The starting design is a nanobody (VHH) that sits against a Suppressor of forked domain-containing protein from Mortierellaceae, with CDR2 on the target's helices and the framework and CDR3 along its N-terminal loop. All structures and effects described here come from computation, not experiment.

Target: MSNVGYPQTGLTADDFYNKAVNQKDASTRRRLFADARQSNLCTYQIYVLAAEVEERWNQDISRIKAILEKGVRVFKNPAGQGAHCAEVSATSWHQQAIEAEKRGHRKTAAALKEVIDKVDK

Starting design: QWQLVESGGGLVQAGGSLRLSCTASGFTAEIFRMGWYRQTAGNEREWVAFIYRSGATFYADSVKGRFTISRDNAKNTVYLQMNSLKPEDTAVYYCATATLDGGRASQYWGQGTPVTVSS

Here is the predicted structure of the unmutated complex.
């Protein structure tokens, strides 16, 4: 069974998050999330997880917003990703902001709400 | 064109060790993941171990602690060191690479190398 469909790995966004969350080196964290995004997961939550890790280590709001805006824009029209990813609604992103705040990532939650409003326009 | 050259399979007694290798060549797109799947009779292929471009390694629970994946970046070669082998590890082992080209991922398979672990 060679090259049949899009490959299934069993790896999830959480597997990459767990490698990244305690990684002190910012370049290593960013490469891990780049690998996760490129690994054909179609998991929009990876962008929220990446922003939360950024908040944990640097609290750089501009970087947090950039990560989240990328995710929201990508999943507004995912056909350009070359994968079978479904469009993600503004409602789903707002729910992610609620969950981020529950986890104590207030900058991520606030940034996500702002980004959702910006991209919907 | 592209090639995946596997080696290192064979017959070994339980408790023994084998080292598989896989060299990738001729790929025009960037390889972001290399690793191994295995397939036993009557079952689907299952992933075993991956190494990503970042250097991150991941292992299936059934092999964690016994198998180690590593990479020689200069040679585009990945190795799977298999220790404390059990009869349950008997399978055909497939090297796999994943490439990224313009945001599109594709996976490619080797021909497979049989591993038999006798009791």
């Amino acid at each position: 069974m060679s090259n049949v469909g899009y490959p299934q790995t069993g790896l999830t966004a959480d597997d990459f998050y767990n490698k990244a969350v305690n990684q002190k080196d910012a370049s290593t964290r960013r490469r891990l999330f780049a690998d996760a995004r490129q690994s054909n997961l179609c998991t929009y939550q990876i962008y929220v997880l990446a922003a939360e890790v950024e908040e944990r280590w640097n609290q750089d709001i501009s970087r947090i917003k950039a990560i989240l805006e990328k995710g929201v824009r990508v999943f507004k029209n995912p056909a350009g990703q070359g994968a079978h990813c479904a469009e993600v609604s503004a409602t789903s992103w707002h729910q992610q902001a609620i969950e981020a705040e529950k986890r104590g990532h207030r900058k991520t939650a606030a940034a996500l709400k702002e980004v959702i409003d910006k991209v919907d326009k | 064109q592209w090639q995946l050259v596997e080696s290192g399979g064979g017959l070994v007694q339980a408790g023994g060790s084998l080292r598989l290798s896989c060299t990738a060549s001729g790929f025009t797109a960037e390889i972001f993941r290399m690793g191994w799947y295995r397939q036993t009779a009557g079952n689907e292929r299952e992933w075993v171990a991956f190494i990503y471009r970042s250097g991150a390694t991941f292992y299936a629970d059934s092999v964690k602690g016994r198998f180690t994946i590593s990479r020689d970046n200069a040679k585009n070669t990945v190795y799977l060191q298999m220790n404390s082998l059990k009869p349950e590890d008997t399978a055909v082992y497939y090297c796999a690479t994943a490439t990224l080209d313009g945001g599109r991922a594709s996976q490619y398979w080797g021909q497979g190398t049989p591993v038999t672990v006798s009791s």

Numbering is sequential along each chain, not by an antibody scheme. The binder's Trp47, Phe50, Tyr52 and Phe58 surround target Leu11, while its Arg53 forms a salt bridge and its Ser54 hydrogen bonds with target Asp35. Each candidate makes replacements in the parent sequence, the best binder design so far, and these carry forward only where stated.

The first candidate has tyrosine in place of Phe58, which lies against target Leu11, Asp15, Phe16 and Lys19, and lysine in place of CDR3's Arg104, which grazes target Gly82. It is predicted to bind far worse. No reliable pose emerges. The added hydroxyl may suit this partly hydrophobic patch poorly, though either replacement could be responsible.

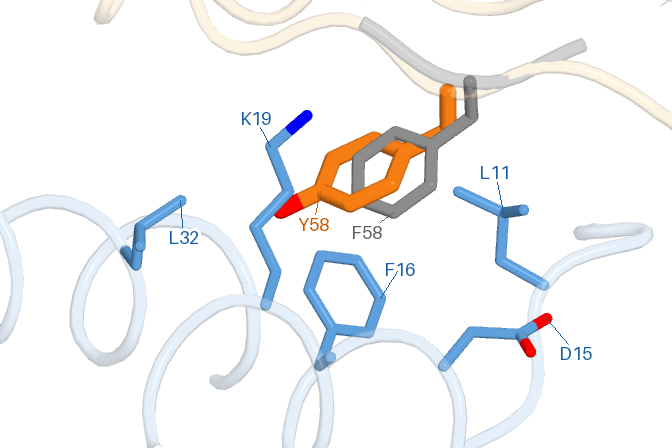
Tyrosine (orange) in place of Phe58 (gray), with target Leu11, Asp15, Phe16 and Lys19 (blue). Each close-up shows one of several predicted models, with close polar atoms joined by dashes; only those that persist from model to model count as bonds in the text.

Serine in place of Ala105 alters a CDR3 residue resting on target Tyr6. Predicted affinity is essentially unchanged. The serine forms a backbone-to-backbone hydrogen bond with that tyrosine, which makes no use of its hydroxyl, and binder Trp47 shifts from target Thr9 to Gly10 in its packing.

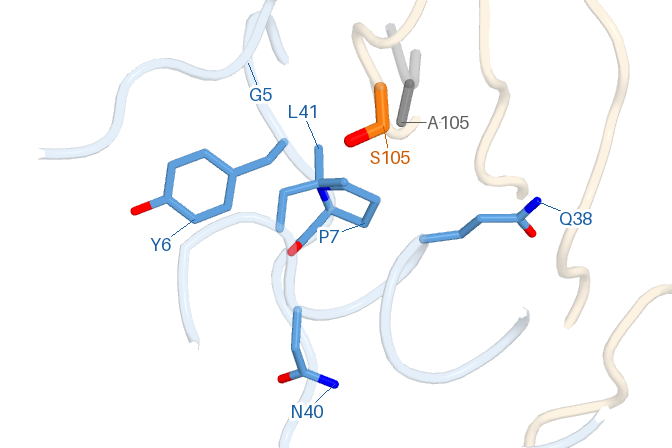
Serine in place of Ala105, near target Tyr6, Pro7 and Leu41.

Histidine in place of Tyr52, which contacts target Leu11, Phe16, Asp35 and Ser39, comes with isoleucine in place of Phe58, which shares the first two partners. The modelled interface deteriorates sharply. The binder cannot be placed with confidence, perhaps because both smaller residues leave the hydrophobic patch poorly covered.

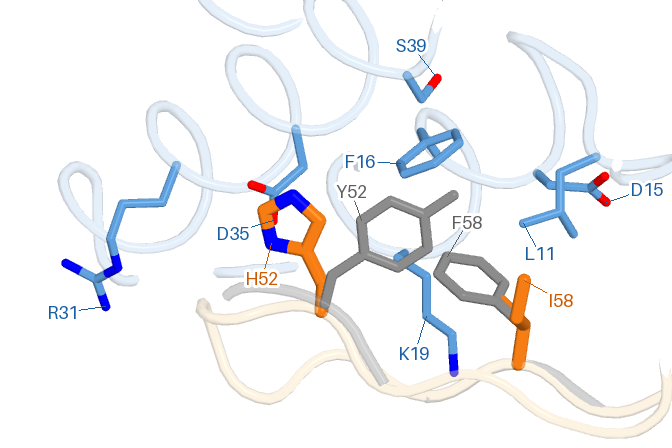
Histidine and isoleucine in place of Tyr52 and Phe58, overlaid on the parent pose near target Leu11 and Phe16.

In CDR1, serine in place of Arg33 shortens a side chain that only brushes target Pro7, Thr9 and Ser39. Predicted affinity is far lower, and the pose is uncertain. Such light contacts do not explain the loss; the arginine may support the surrounding binder structure.

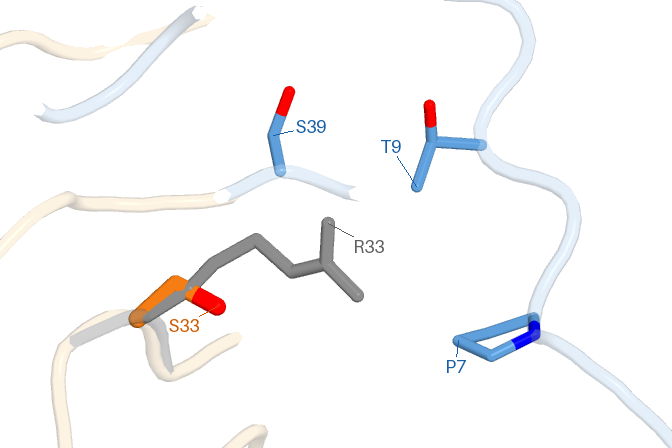
Serine in place of Arg33, overlaid on the parent pose near target Pro7, Thr9 and Ser39.

Histidine in place of Phe58, over target Leu11 and Phe16, is paired with methionine in place of CDR3's Leu100, against target Gln38. This candidate is far inferior by the score and has no dependable pose. A smaller, more polar ring plausibly fits the patch badly, although the methionine may contribute.

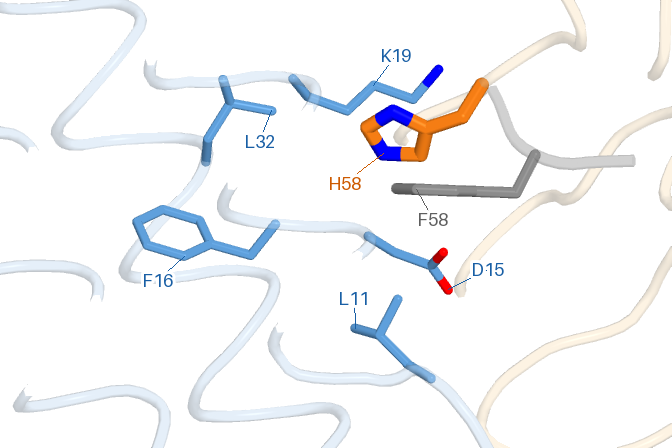
Histidine in place of Phe58, near target Leu11, Phe16 and Lys19.

Within CDR3, threonine in place of Leu100, which leans on target Gln38, accompanies histidine in place of Ser106, which skims target Asn3. The modelled interface holds about level. Threonine hydrogen bonds to the glutamine, possibly offsetting lost packing, while histidine stays in marginal contact with the asparagine.

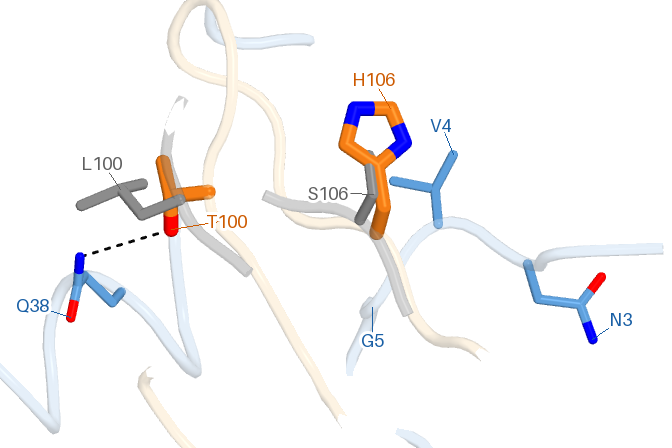
Threonine and histidine in place of Leu100 and Ser106, near target Asn3 and Gln38.

Methionine in place of Phe58 changes only the residue facing target Leu11, Asp15, Phe16 and Lys19. The candidate is predicted to bind much worse, with no trustworthy placement. This suggests that hydrophobicity alone is insufficient, since a flexible chain lacks the broad, rigid face of a ring.

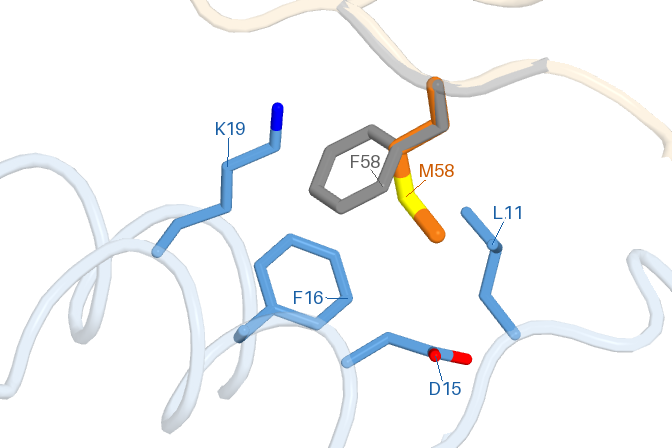
Methionine in place of Phe58, overlaid on the parent pose near target Leu11, Phe16 and Lys19.

Leucine in place of Ala56 enlarges a CDR2 residue that just reaches target Leu32. Predicted affinity is lower. Without a reliable pose the cause is unclear, but leucine's particular shape may fit poorly here.

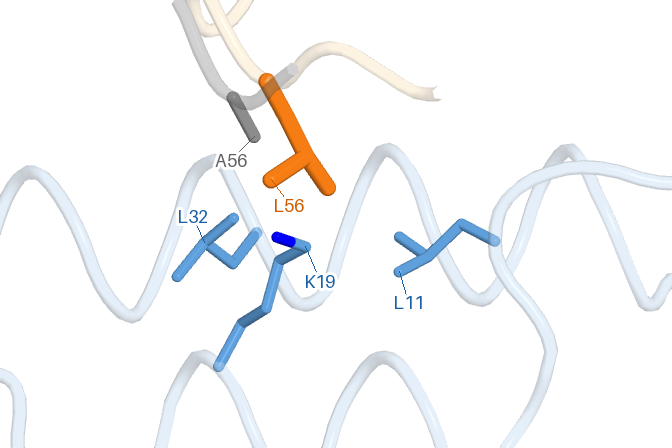
Leucine in place of Ala56, near target Leu11, Lys19 and Leu32.

Phenylalanine in place of Tyr52 and tryptophan in place of Phe58 change both rings that share target Leu11 and Phe16. The modelled interface improves, and this becomes the parent sequence. Binder Phe52 keeps target Leu11, Phe16 and Asp35 but releases Ser39, while the tryptophan retains its predecessor's partners. Elsewhere, binder Arg33 settles against target Thr9 and binder Ala105 against target Pro7, and binder Ser54 loses its backbone hydrogen bond to target Asp35. A less polar ring beside a broader one probably covers the patch better, though their contributions cannot be separated.

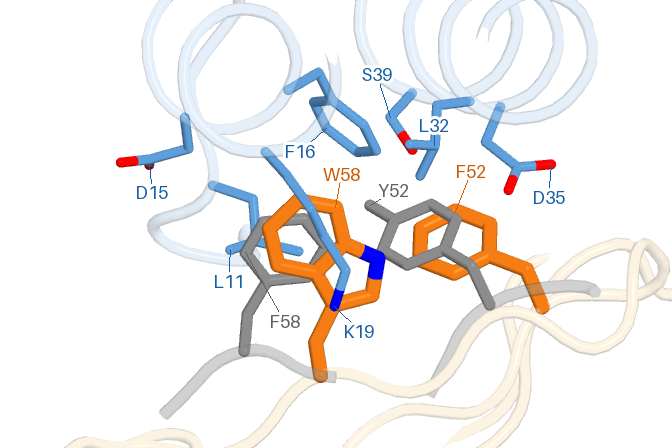
Phenylalanine and tryptophan in place of Tyr52 and Phe58, near target Leu11, Phe16, Lys19 and Asp35.

Methionine in place of CDR1's Phe32, which rests on target Gln38, comes with glutamine in place of CDR3's Gly103, which lightly touches target Leu41 and Gln81 to Ala83. The result is inferior by the score. Methionine keeps the old contact and glutamine meets target Gln81, but binder Phe50 loses target Leu11. Gains at the rim may not repay looser central packing.

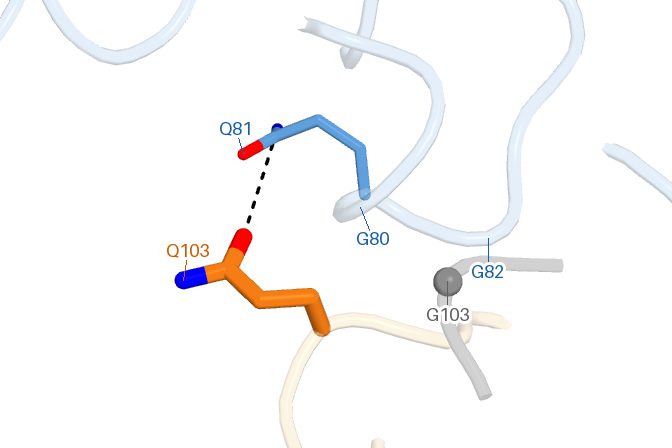
Glutamine in place of Gly103, near target Gly80, Gln81 and Gly82.

Aspartate in place of Ser54, a hydrogen-bond partner of target Asp35, accompanies serine in place of Thr57, whose backbone bonds to target Lys19. Predicted affinity is much lower, and no convincing pose is found. Repulsion between the two aspartates is a likely cause, though the serine's effect is not isolated.

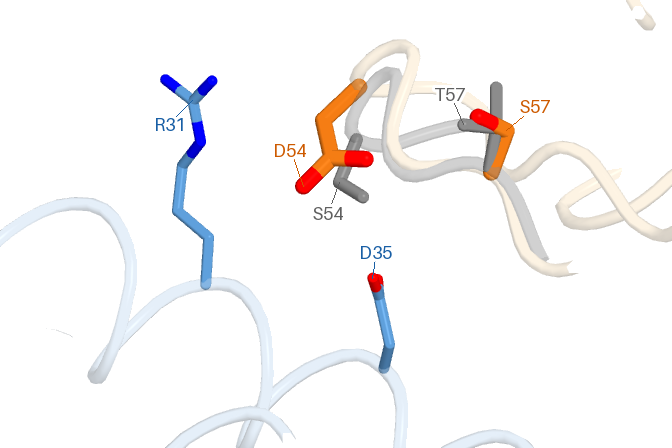
Aspartate and serine in place of Ser54 and Thr57, overlaid on the parent pose near target Arg31 and Asp35.

Asparagine in place of Phe32 and tryptophan in place of Arg33 alter the contacts with target Gln38 and Thr9, respectively. The candidate is predicted to bind worse. Tryptophan still lies against the threonine, but asparagine scarcely reaches target Gln38 and Ser39, so lost aromatic packing may be part of the cost.

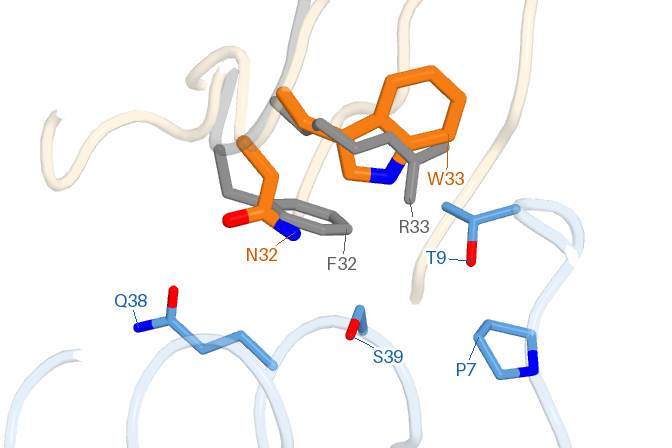
Asparagine and tryptophan in place of Phe32 and Arg33, near target Thr9, Gln38 and Ser39.

Leucine in place of Arg33, against target Thr9, is combined with asparagine in place of Phe52, against target Leu11, Phe16 and Asp35. The modelled interface deteriorates greatly, leaving the pose unresolved. A small amide is probably poor cover for the hydrophobic patch, and losing the arginine may add to the penalty.

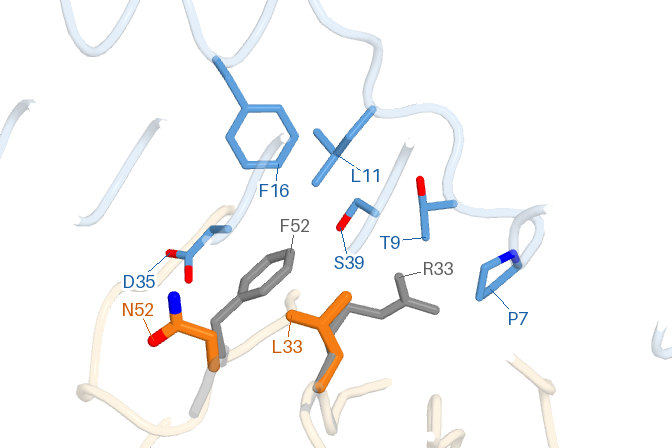
Leucine and asparagine in place of Arg33 and Phe52, overlaid on the parent pose near target Thr9, Leu11 and Phe16.

Serine in place of Phe32, beside target Gln38, comes with threonine in place of Gly103, at the edge of the target's Gln81 loop. Predicted affinity is lower, with no secure placement. Losing either the ring or glycine's backbone freedom could account for this.

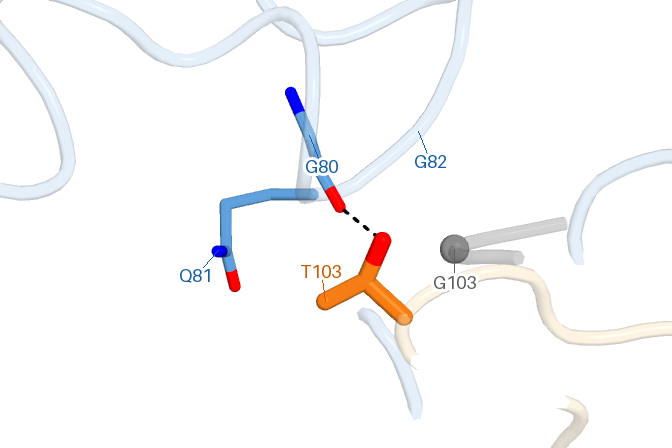
Threonine in place of Gly103, near target Gly80, Gln81 and Gly82.

Serine in place of Ala105, now against target Pro7, joins histidine in place of Ser106, which grazes target Asn3 and Pro7. The pair is superior by the score and enters the parent sequence. Histidine lies against target Val4, while serine only brushes target Leu41. The new ring contact may help, but both replacements appeared earlier in neutral candidates, so the gain may depend on their pairing or the changed CDR2.

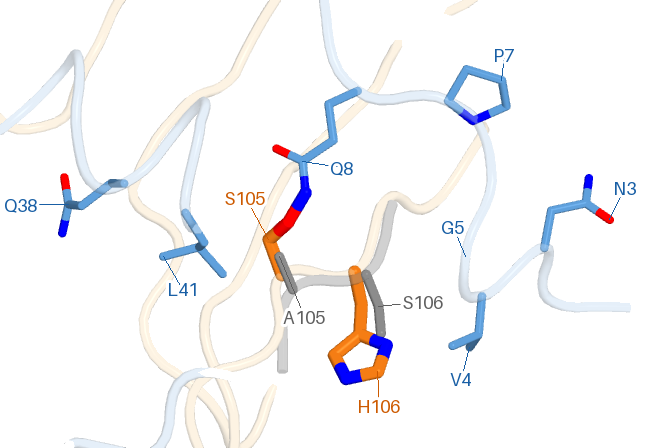
Serine and histidine in place of Ala105 and Ser106, near target Val4, Pro7 and Leu41.

Aspartate in place of Ser105 adds charge at a position lightly touching target Leu41. The candidate is predicted to bind worse. The contact stays marginal, and the carboxylate may be shedding water beside a hydrophobic residue without gaining a partner.

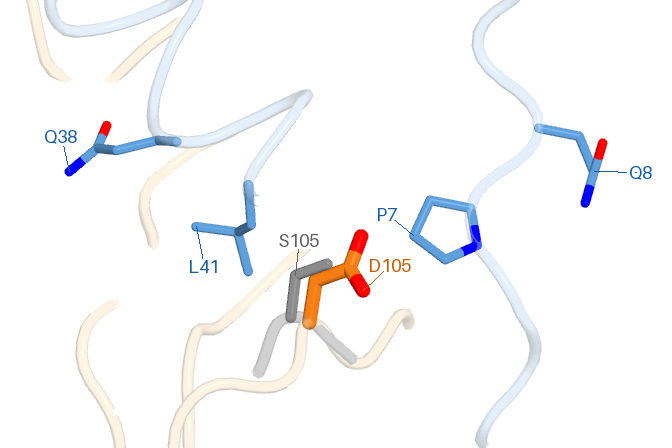
Aspartate in place of Ser105, near target Pro7, Gln38 and Leu41.

Isoleucine in place of Ala56 extends a side chain that skims target Leu32 and Asp35. Predicted affinity is higher, and the replacement is kept. Isoleucine nestles against target Arg31 and Leu32. Branching nearer the backbone may fit this helix better than leucine's shape, although leucine was tried in a different parent sequence.

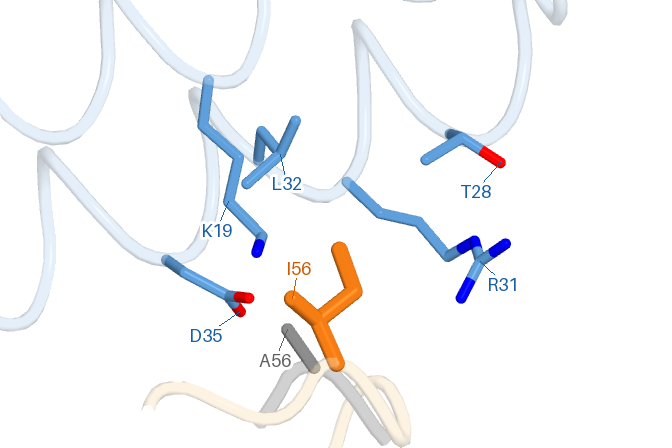
Isoleucine in place of Ala56, near target Arg31, Leu32 and Asp35.

The best design overall carries Phe52, Ile56, Trp58, Ser105 and His106. It is predicted to bind far better than the starting design, with moderate confidence in its modelled interface.

Final design: QWQLVESGGGLVQAGGSLRLSCTASGFTAEIFRMGWYRQTAGNEREWVAFIFRSGITWYADSVKGRFTISRDNAKNTVYLQMNSLKPEDTAVYYCATATLDGGRSHQYWGQGTPVTVSS

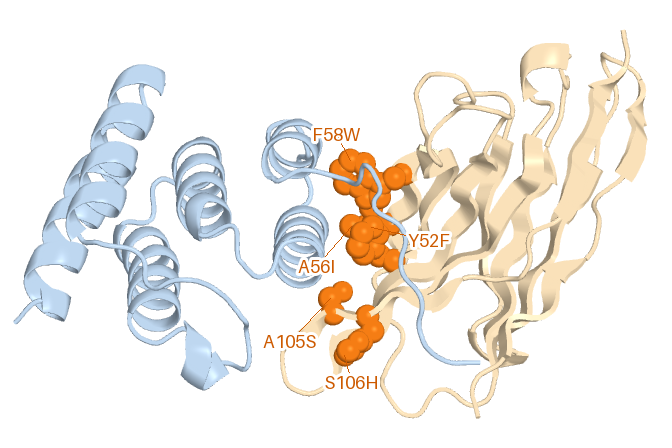
The final complex, with the target pale blue, the binder pale orange and the changed side chains as orange spheres.

The predictions favor broad aromatic cover over target Leu11 and Phe16 from binder Phe52 and Trp58, supported by framework Trp47 and Phe50. Alongside, they favor isoleucine at binder position 56 against target Arg31 and Leu32, a small neutral hydrogen-bond donor at 54 for target Asp35, and a backbone bond from 57 to target Lys19. At the rim, they favor keeping the binder's Phe32, Arg33 and Gly103 and pairing its Ser105 with His106, while position 100 appears to accept leucine or threonine against target Gln38.

They disfavor smaller or more polar residues at binder positions 52 and 58, serine at 33, leucine at 56, and negative charge at 54 or 105. The preferences at 32, 52, 54, 100, 103 and 106 are less certain because they rest on paired replacements.